Mutational analysis of a minibinder against a CBS domain-containing protein

The target is a CBS domain-containing protein from Alteromonadaceae.

Target sequence: MYIHEVMTNNTEILPSNTTVMETAKKMAEMKAGLMPVYNNDKLVGIVTDRDLVVNAVAKGVSLDDSISSILSEPVLYCFKDDDTDTVLGNMSKNEVQRLVVLDSEENKQLVGVVSVGDIASKCESSDTAKSIVDCCKHYH

Starting binder sequence: SSLEERKKAYERAEELLDEFSDFVLEKIVSGKISPKLLSFLAEEYAKFHKMMQNGDFDNLEEQLEEAKRKFEELKKEEEEENN

The predicted pose of the binder on its target:
């Protein structure tokens, strides 16, 4: 299967100066656990519900602080036409559960986001099941 | 098979953590949560993430429900102390 067959489309993006509180509100409104973050038309990171709870709230970051302080670089991504098993392998290697999806290496335009859960819900092959279990060992 | 059983356990654990993160986001957005209560929720969420990293899925659902129940107890105690 291809990533575009399992990914979440129409993902809302956030400016990097968005506050922790504003981000939480947007995630709740959209029922989204991941949002890409942009600064000056450049993808600079992602923020997850885990990041808000574990890396901001638990560490005493103010709800009025910008999310830019909890992002990490480099941004990890895949392409919409990548094979799901290849992407799962890369996710396991890099110890991530979610990726930004870009259209191509040349354009690098955001087209969605994908999680291990997205792939698990739609892929039923035994090779995919093994790849999903391997990702569990590196859940971050 | 054992492989399919672990896949299902992972998928269930992901669902439970998503449910708990929604619970935490709801409390953040409400604007009615004290720093002490918010810290409690964040610490519980971090514990559950560590259980996921270790592949320890046993009783995760029961422990998440207990965390929610304890949160409500702590919230009630805090409200009574402020009266």
């Amino acid at each position: 299967m291809y990533i575009h067959e399992v990914m979440t489309n129409n993902t809302e993006i956030l400016p990097s100066n968005t506050t922790v509180m504003e981000t939480a509100k947007k995630m709740a409104e959209m029922k989204a656990g991941l949002m890409p973050v942009y600064n000056n038309d450049k993808l600079v990171g992602i923020v997850t519900d885990r990041d808000l709870v574990v890396n901001a709230v638990a560490k005493g970051v103010s709800l009025d602080d910008s999310i830019s302080s909890i992002l990490s670089e480099p941004v990890l991504y895949c392409f919409k036409d990548d094979d799901t098993d290849t992407v799962l392998g890369n996710m396991s290697k890099n110890e991530v559960q979610r990726l930004v999806v870009l259209d191509s290496e040349e354009n690098k335009q955001l087209v969605g986001v994908v999680s291990v859960g997205d792939i698990a819900s739609k892929c039923e092959s035994s090779d995919t099941a093994k790849s999903i279990v391997d990702c569990c060992k590196h859940y971050h | 098979s054992s492989l399919e059983e672990r896949k299902k356990a992972y998928e269930r654990a992901e669902e439970l953590l998503d449910e708990f993160s929604d619970f935490v986001l709801e409390k953040i957005v409400s604007g009615k949560i004290s720093p002490k209560l918010l810290s409690f929720l964040a610490e519980e969420y971090a514990k559950f993430h560590k259980m996921m990293q270790n592949g320890d899925f046993d009783n995760l659902e029961e422990q998440l429900e207990e965390a929610k129940r304890k949160f409500e107890e702590l919230k009630k105690e805090e409200e009574e102390e402020n009266n």

All structures and binding effects described here are computed, and none has been tested by experiment.

The first mutant carries p.Tyr45Arg in binder helix 2, where the tyrosine rests against target Arg50, Val53 and Val54. For this binder, the mutation is predicted to hinder binding, and the starting design remains the incumbent. No reliable binding geometry emerges. Trading a ring on two valines for a positive charge near Arg50 may be unfavorable, at least in this sequence background.

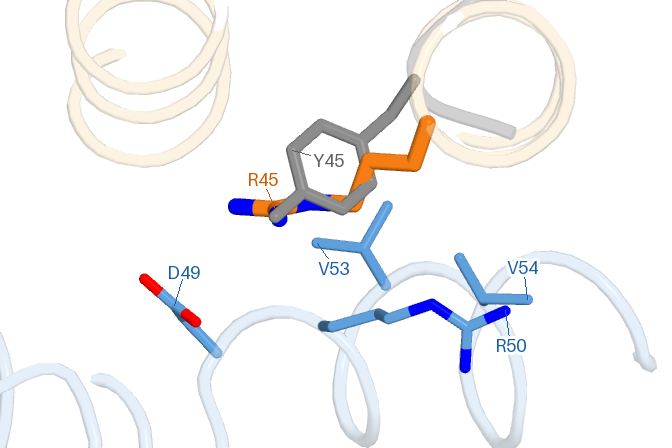
p.Tyr45Arg, overlaid on the earlier pose near target Asp49, Arg50, Val53 and Val54, with the old side chain gray, the new one orange and target residues blue. Only one of the repeated predictions is pictured each time, with dashes for its possible hydrogen bonds; the text goes by what most predictions agree on, which may be fewer bonds.

The mutation p.Glu14Asp shortens a helix 1 side chain that contacts and hydrogen-bonds to target Tyr139. On the modeled evidence, it is a gain for binding, and the mutant becomes the incumbent. Binder Asp14 forms a salt bridge with target Arg50, as does binder Asp18. The shorter acid probably places its charge better for that arginine.

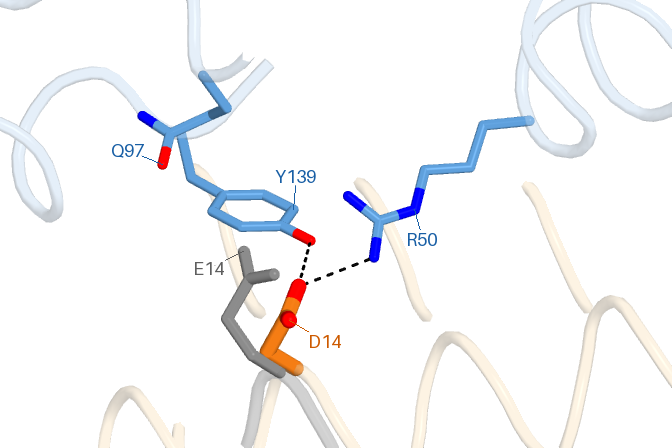
p.Glu14Asp with target Arg50, Gln97 and Tyr139.

The next mutant combines p.Glu11Lys and p.Ser21Val in helix 1. Binder Glu11 grazes target Ala120, and binder Ser21 hydrogen-bonds to target Asp49. When the pair is modeled, the complex is stabilized, and both mutations are kept. Lys11 lies along target Ala120 and Ser121, while Val21 contacts target Asp49 and Val53. Added nonpolar contact may outweigh the lost hydrogen bond, although neither mutation is isolated.

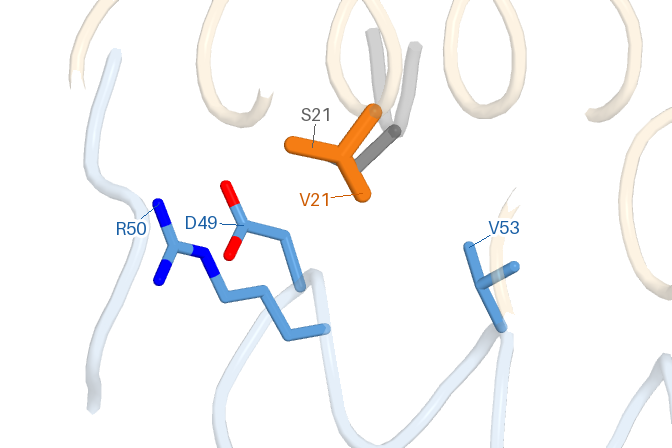
p.Ser21Val with target Asp49, Arg50 and Val53.

Another mutant carries p.Tyr10Glu, p.Val21Ser, p.His49Phe and p.Met52Lys. Binder Tyr10 hydrogen-bonds to target Gln97 and covers Val116, Ala120, Ile132, Cys136 and Tyr139. Binder Val21 meets target Asp49 and Val53, binder His49 meets target Tyr139 and His140, and binder Met52 also meets Tyr139. Following these mutations, the target is expected to be bound far worse than by the incumbent. The model finds no dependable pose. Placing a carboxylate on the broad nonpolar patch is a plausible cause, but the other mutations may contribute.

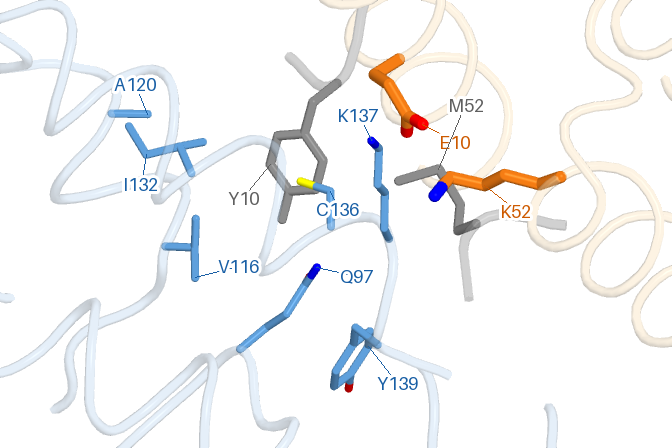
p.Tyr10Glu and p.Met52Lys with target residues including Val116, Ile132, Cys136 and Tyr139.

The mutations p.Glu4Val and p.Leu17Val alter helix 1, where Glu4 skims target Ser125, Ser126 and Ala129, and Leu17 leans on target Tyr139. For this binder, the pair is predicted to hinder binding and is dropped. Val4 makes no lasting contact, and Val17 touches target Arg50 instead of Tyr139. The shorter reach at position 17 may matter, as may valine's modest helix propensity.

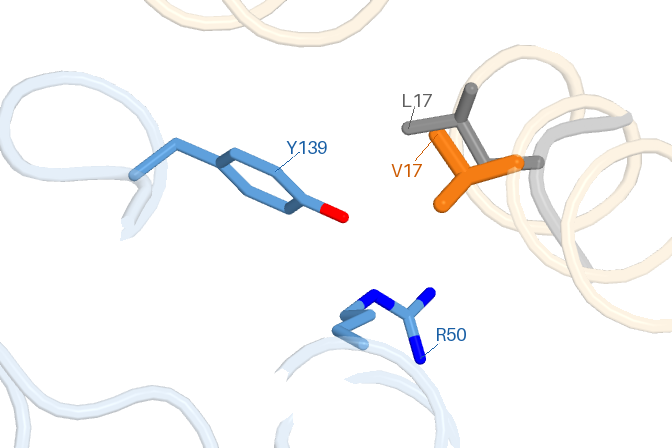
p.Leu17Val with target Arg50 and Tyr139.

A further mutant combines p.Lys7Val, p.Tyr10Phe, p.Ile28Trp and p.His49Ile. Binder Lys7 contacts target Ala120, Ala129 and Ile132 and hydrogen-bonds to the Cys123 backbone, while binder Tyr10 occupies its nonpolar patch and bonds to target Gln97. Binder Ile28 touches target Met21 and Leu63, and binder His49 touches target Tyr139 and His140. By computed estimate, the set is a gain for binding, and all four enter the incumbent.

Val7 retains target Ala129 and Ile132, Phe10 keeps the patch and adds target Gly117, and Ile49 keeps the histidine's partners. Trp28 spreads across target Val20, Ala24, Ala56, Val57 and Leu63. Broader hydrophobic coverage probably compensates for the lost hydrogen bonds, though no single mutation can be credited.

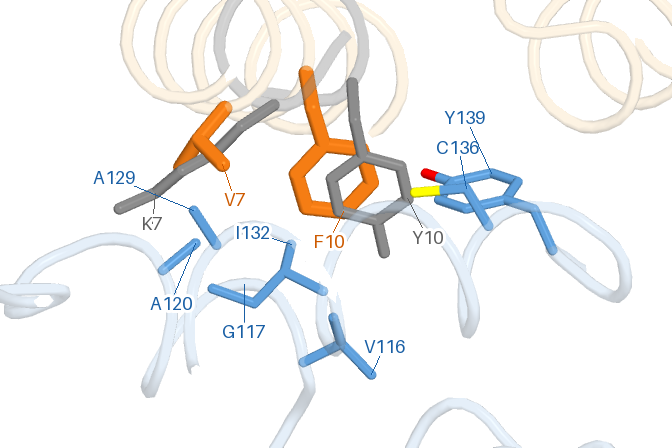
p.Tyr10Phe and p.Lys7Val with target residues including Val116, Gly117, Ala129 and Ile132.

The pair p.Asp18Trp and p.Trp28Glu replaces an aspartate that bridges to target Arg50, close to target Asp49, and the tryptophan on the patch around target Val20 and Leu63. In the model, the complex is strongly destabilized, and the incumbent stands. No trustworthy arrangement is found. Removing a salt bridge and directing a charge at a hydrophobic surface could each be responsible.

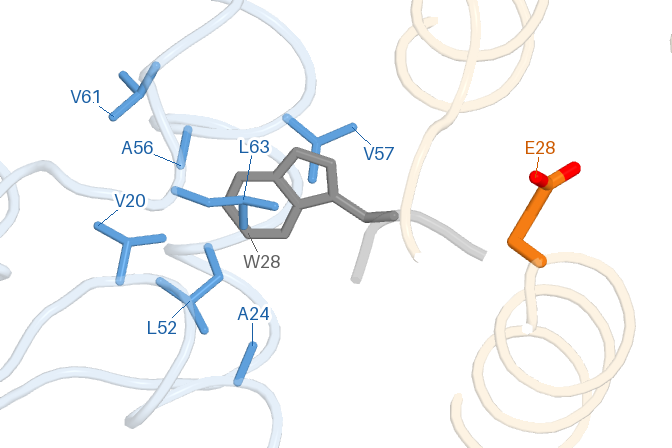
p.Trp28Glu, superposed on the earlier pose, with target residues including Val20, Ala24, Ala56, Val57 and Leu63.

The next set is p.Leu3Phe, p.Val24Ala, p.Tyr45Phe and p.Phe57Gln. Binder Leu3 contacts target Lys130, binder Val24 contacts target Val53, binder Tyr45 spans target Arg50, Val53 and Val54, and Phe57, in a binder loop, contacts target Cys136. Following these mutations, the target is predicted to be bound much more weakly than by the incumbent. Phe3 adds target Ala129 and Val133, and Ala24 still reaches Val53, but Phe45 keeps only Val54 and Gln57 disengages. Binder Phe10 also loses target Ile132, so nonpolar contact appears to erode at several sites.

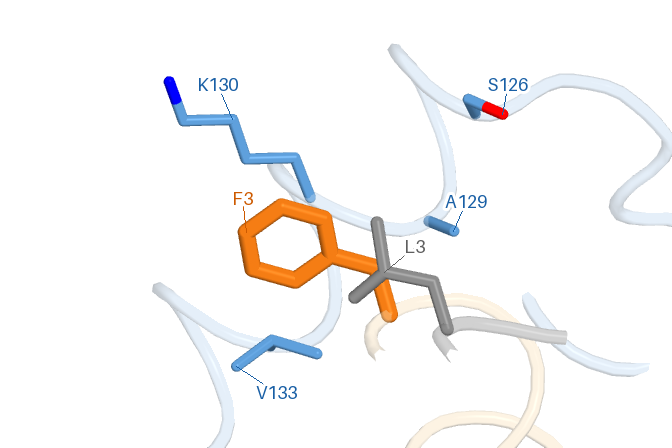
p.Leu3Phe with target Ser126, Ala129, Lys130 and Val133.

Another mutant pairs p.Asp14Thr with p.Leu38Tyr. Binder Asp14 forms a salt bridge with target Arg50 and hydrogen-bonds to target Tyr139, whereas Leu38 in helix 2 only brushes target Val57. For this binder, the pair is expected to hinder binding and is not retained. Tyr38 settles against Val57, but Thr14 keeps only a glancing contact with Tyr139. The lost polar interactions probably outweigh the added packing.

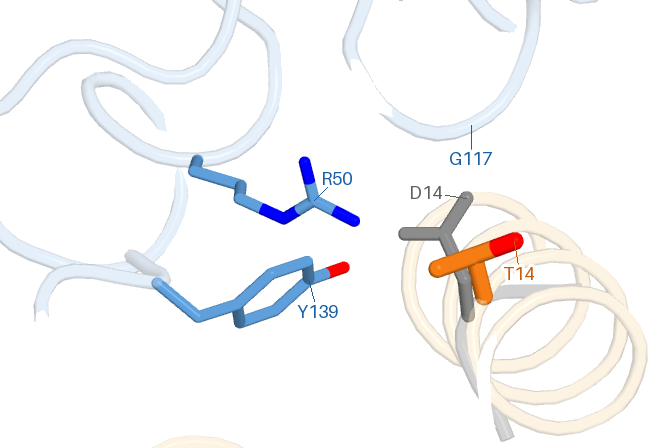
p.Asp14Thr with target Arg50, Gly117 and Tyr139.

The mutations p.Leu3Ile and p.Gln53Trp affect the leucine on target Lys130 and a helix 2 glutamine that contacts target Lys137 and Tyr139, hydrogen-bonding to the latter's backbone. Judged from the models, they are a large loss for binding, leaving the incumbent unchanged. Ile3 shifts to target Ala129, and Trp53 merely skims target Cys136, Lys137 and Tyr139. The bulky ring seems to give up a hydrogen bond without finding a snug fit.

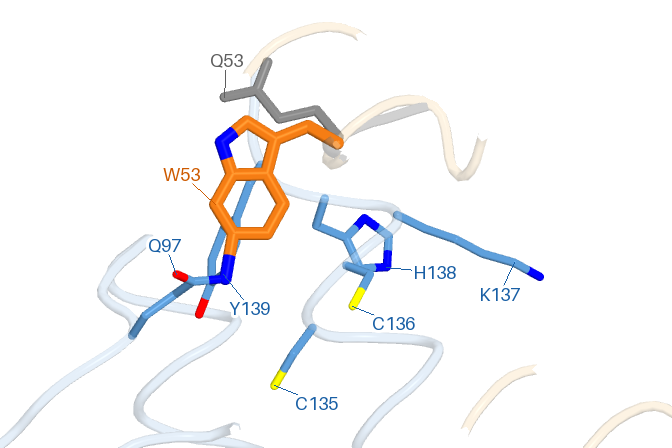
p.Gln53Trp with target residues including Cys136, Lys137 and Tyr139.

A further mutant carries p.Leu3Phe, p.Val7Leu, p.Leu25Arg and p.Phe57His. Binder Leu3 and Phe57 touch target Lys130 and Cys136, respectively, binder Val7 touches target Ala129 and Ile132, and binder Leu25 touches target Asp49, Leu52 and Val53. When the set is modeled, the complex is severely destabilized, and the mutant is discarded. Its placement on the target is too uncertain to assign contacts. Arginine may suit the largely nonpolar site at position 25 poorly, but its effect is not separable.

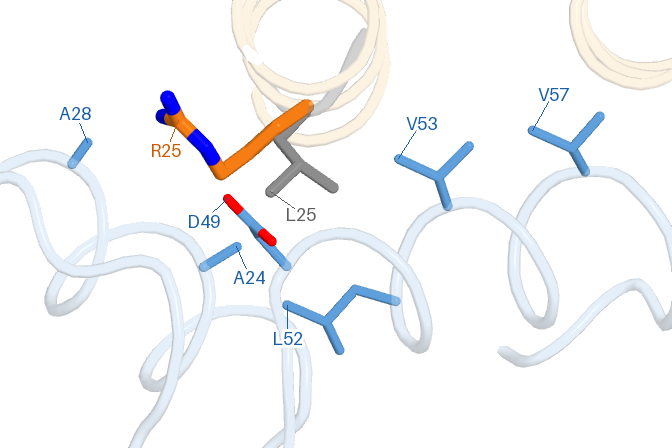
p.Leu25Arg with target residues including Ala24, Asp49, Leu52 and Val53.

The pair p.Val21His and p.Trp28Tyr changes the valine against target Asp49, Arg50 and Val53 and the tryptophan against target Val20, Ala24, Ala56, Val57 and Leu63. Following these mutations, the target is expected to be bound worse than by the incumbent. His21 retains only Asp49, and Tyr28 only Ala56 and Leu63. Reduced hydrophobic coverage at both sites is the likely explanation.

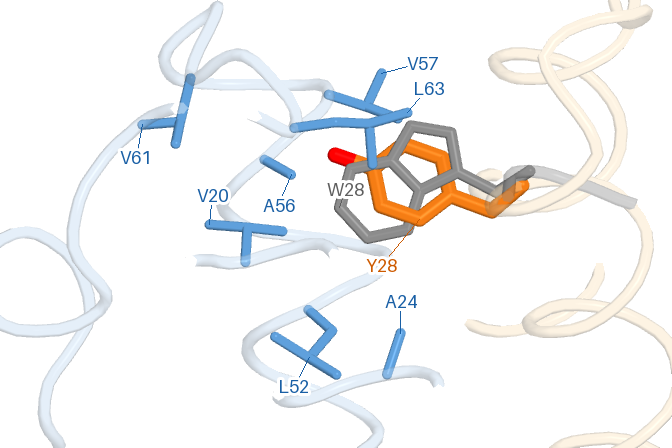
p.Trp28Tyr with target residues including Val20, Ala24, Ala56, Val57 and Leu63.

The next mutant combines p.Leu3Phe, at the contact with target Lys130, and p.Val21Gln, at the contact with target Asp49, Arg50 and Val53. For this binder, the combination is predicted to hinder binding greatly and is rejected. Phe3 again reaches target Ala129, Lys130 and Val133, and Gln21 hydrogen-bonds to Asp49 and Arg50 while losing Val53. These mostly richer contacts do not explain the result, although burying a polar amide may be costly.

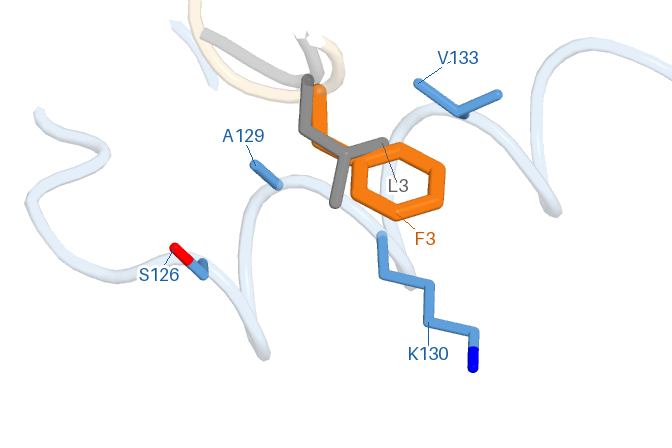
p.Leu3Phe with target Ser126, Ala129, Lys130 and Val133.

The single mutation p.Leu17Met replaces a leucine that rests on target Tyr139. On the modeled evidence, it is essentially neutral for binding, and the incumbent keeps leucine. Met17 preserves the contact, although binder Asp14 and Ile49 no longer pack against that tyrosine. A flexible hydrophobic side chain of similar size appears to serve about equally well.

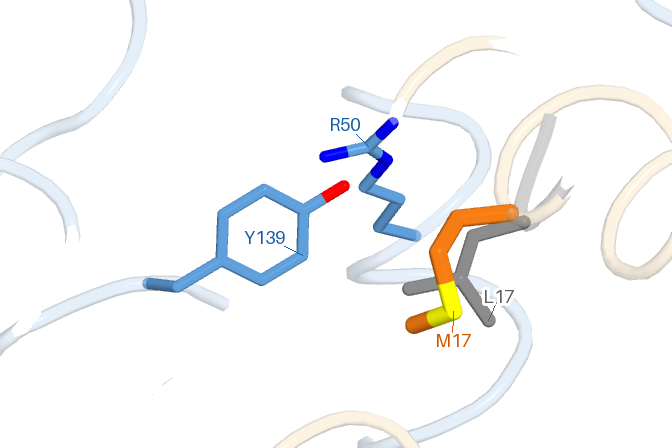
p.Leu17Met with target Arg50 and Tyr139.

Another mutant pairs p.Tyr45Arg with p.Met52Leu. Binder Tyr45 still lies on target Arg50, Val53 and Val54, and binder Met52 on target Tyr139. When the pair is modeled, the complex is stabilized, and this mutant becomes the incumbent.

Leu52 contacts target Cys136 as well as Tyr139, and binder Leu25 gains target Ala24 and Met27. Arg45 gives up the tyrosine's packing and sits near the like-charged Arg50, which offers no evident benefit. Because p.Tyr45Arg alone is unfavorable in the starting design, either Leu52 compensates or the intervening mutations change what position 45 tolerates.

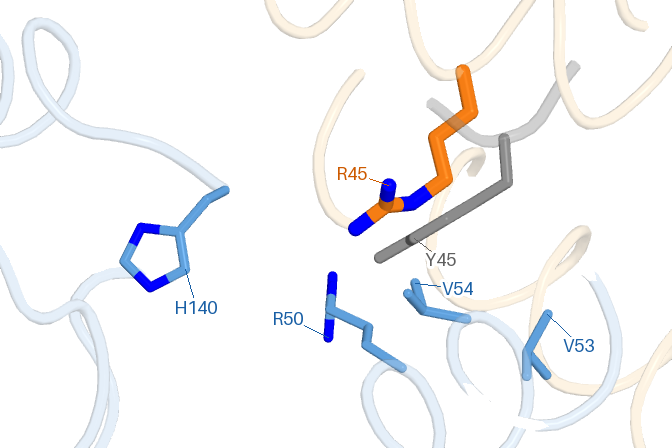
p.Tyr45Arg with target Arg50, Val53, Val54 and His140.

The mutations p.Ala42Leu in helix 2 and p.Glu81Ala in helix 3 alter residues with no persistent target contact. Following them, the target is predicted to be bound about as well as by the incumbent, and neither is adopted. Leu42 only grazes target Val53 and Ala58, and Ala81 stays uninvolved. Both positions seem too peripheral for these substitutions to matter.

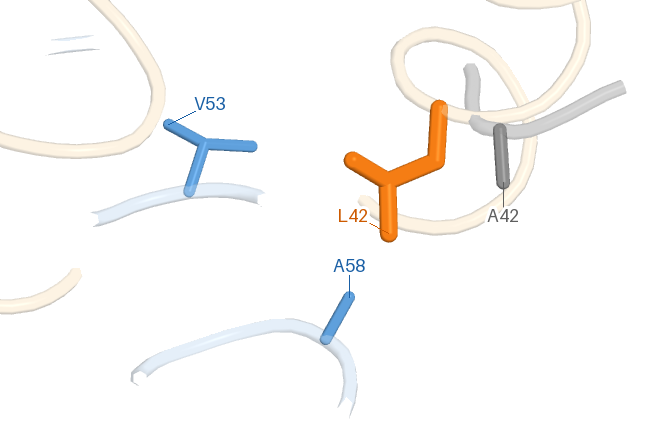
p.Ala42Leu with target Val53 and Ala58.

A helix 1 mutant carries p.Val7Ile, p.Asp14Val, p.Leu17Ala and p.Leu25Ile. Binder Val7 contacts target Ala129 and Ile132, binder Asp14 bonds to target Arg50 and Tyr139, binder Leu17 contacts Tyr139, and binder Leu25 contacts target Ala24, Met27 and Leu52. For this binder, the set is expected to hinder binding severely and is dropped. Ile7 loses Ile132, Val14 loses both polar interactions, Ala17 retains Tyr139, and Ile25 touches target Asp49 and Leu52. Binder Phe10 also separates from target Gly117 and Tyr139. The decline is consistent with a need for an acid at position 14, without isolating it.

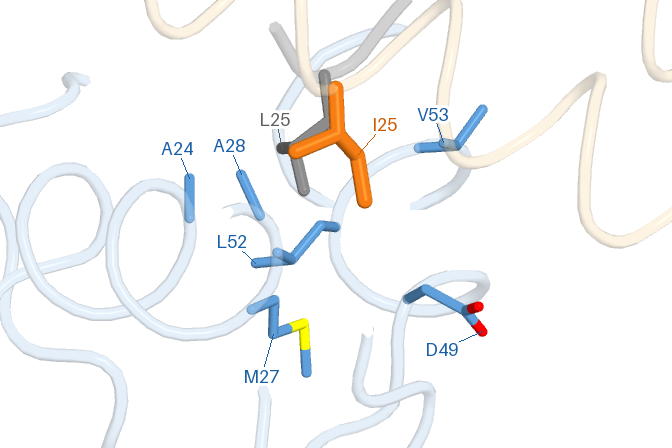
p.Leu25Ile with target residues including Ala24, Met27, Asp49 and Leu52.

The next set is p.Asp18Gly, p.Arg45Tyr, p.Leu52Tyr and p.Gln53Arg. Binder Asp18 bridges to target Arg50, and binder Arg45 lies near that same residue. Binder Leu52 contacts target Cys136 and Tyr139, while binder Gln53 contacts target Lys137 and bonds to the Tyr139 backbone. By computed estimate, the set is a large loss for binding, and the incumbent stands.

Tyr45 recovers target Arg50, Val53 and Val54, but Gly18 makes no stable contact, Tyr52 turns to target Gln97, and Arg53 touches Tyr139 without the hydrogen bond. Binder Phe10 and Asp14 also lose interactions with Tyr139. These losses, perhaps with glycine weakening the helix, probably outweigh the restored packing.

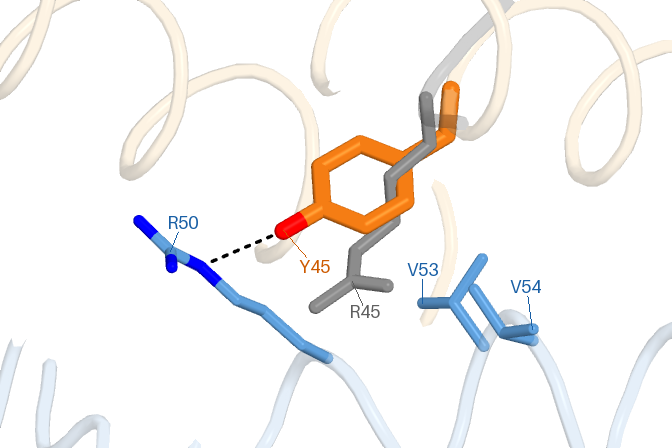
p.Arg45Tyr with target Arg50, Val53 and Val54, the earlier binder being overlaid on the new pose.

The best design overall is the incumbent established by p.Tyr45Arg and p.Met52Leu, which also carries p.Lys7Val, p.Tyr10Phe, p.Glu11Lys, p.Glu14Asp, p.Ser21Val, p.Ile28Trp and p.His49Ile. It is predicted to bind far better than the starting design, with a confidently modeled interface.

Final binder sequence: SSLEERVKAFKRADELLDEFVDFVLEKWVSGKISPKLLSFLAEERAKFIKMLQNGDFDNLEEQLEEAKRKFEELKKEEEEENN

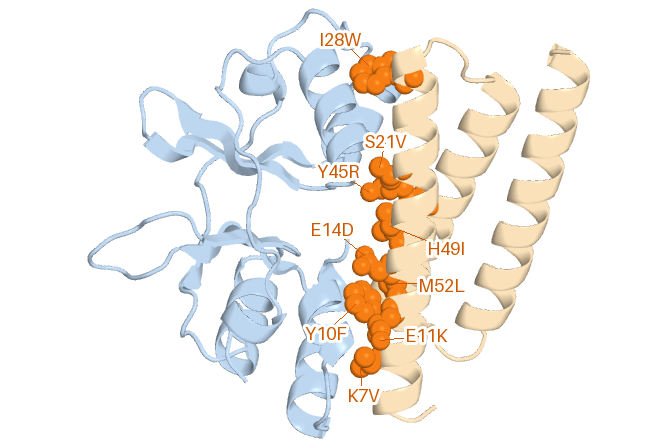
The final complex, with the target pale blue, the binder pale orange and side chains that differ from the start shown as orange spheres.

The predictions favor a binder that covers two hydrophobic regions of the target and places acidic side chains between them. Binder Phe10 and Val7 suit the surface formed by target Val116, Ala120, Ala129 and Ile132, while binder Trp28 and Leu25 suit the region around target Val20, Ala24, Leu52 and Leu63. Between these, aspartates at binder positions 14 and 18 pair with target Arg50, and a compact valine suits position 21. Around target Cys136 and Tyr139, the models favor leucine or methionine at binder position 17, nonpolar Ile49, Leu52 and Phe57, and a glutamine at 53 that bonds to the backbone.

The predictions argue against charges at binder positions 10, 25 and 28, polar residues at 21, loss of either aspartate, large rings at 52 or 53, and replacement of Leu3. Most of this evidence comes from combined mutations, so the individual assignments are inferences. Position 45 appears to depend on context, and its arginine is better regarded as tolerated than as required.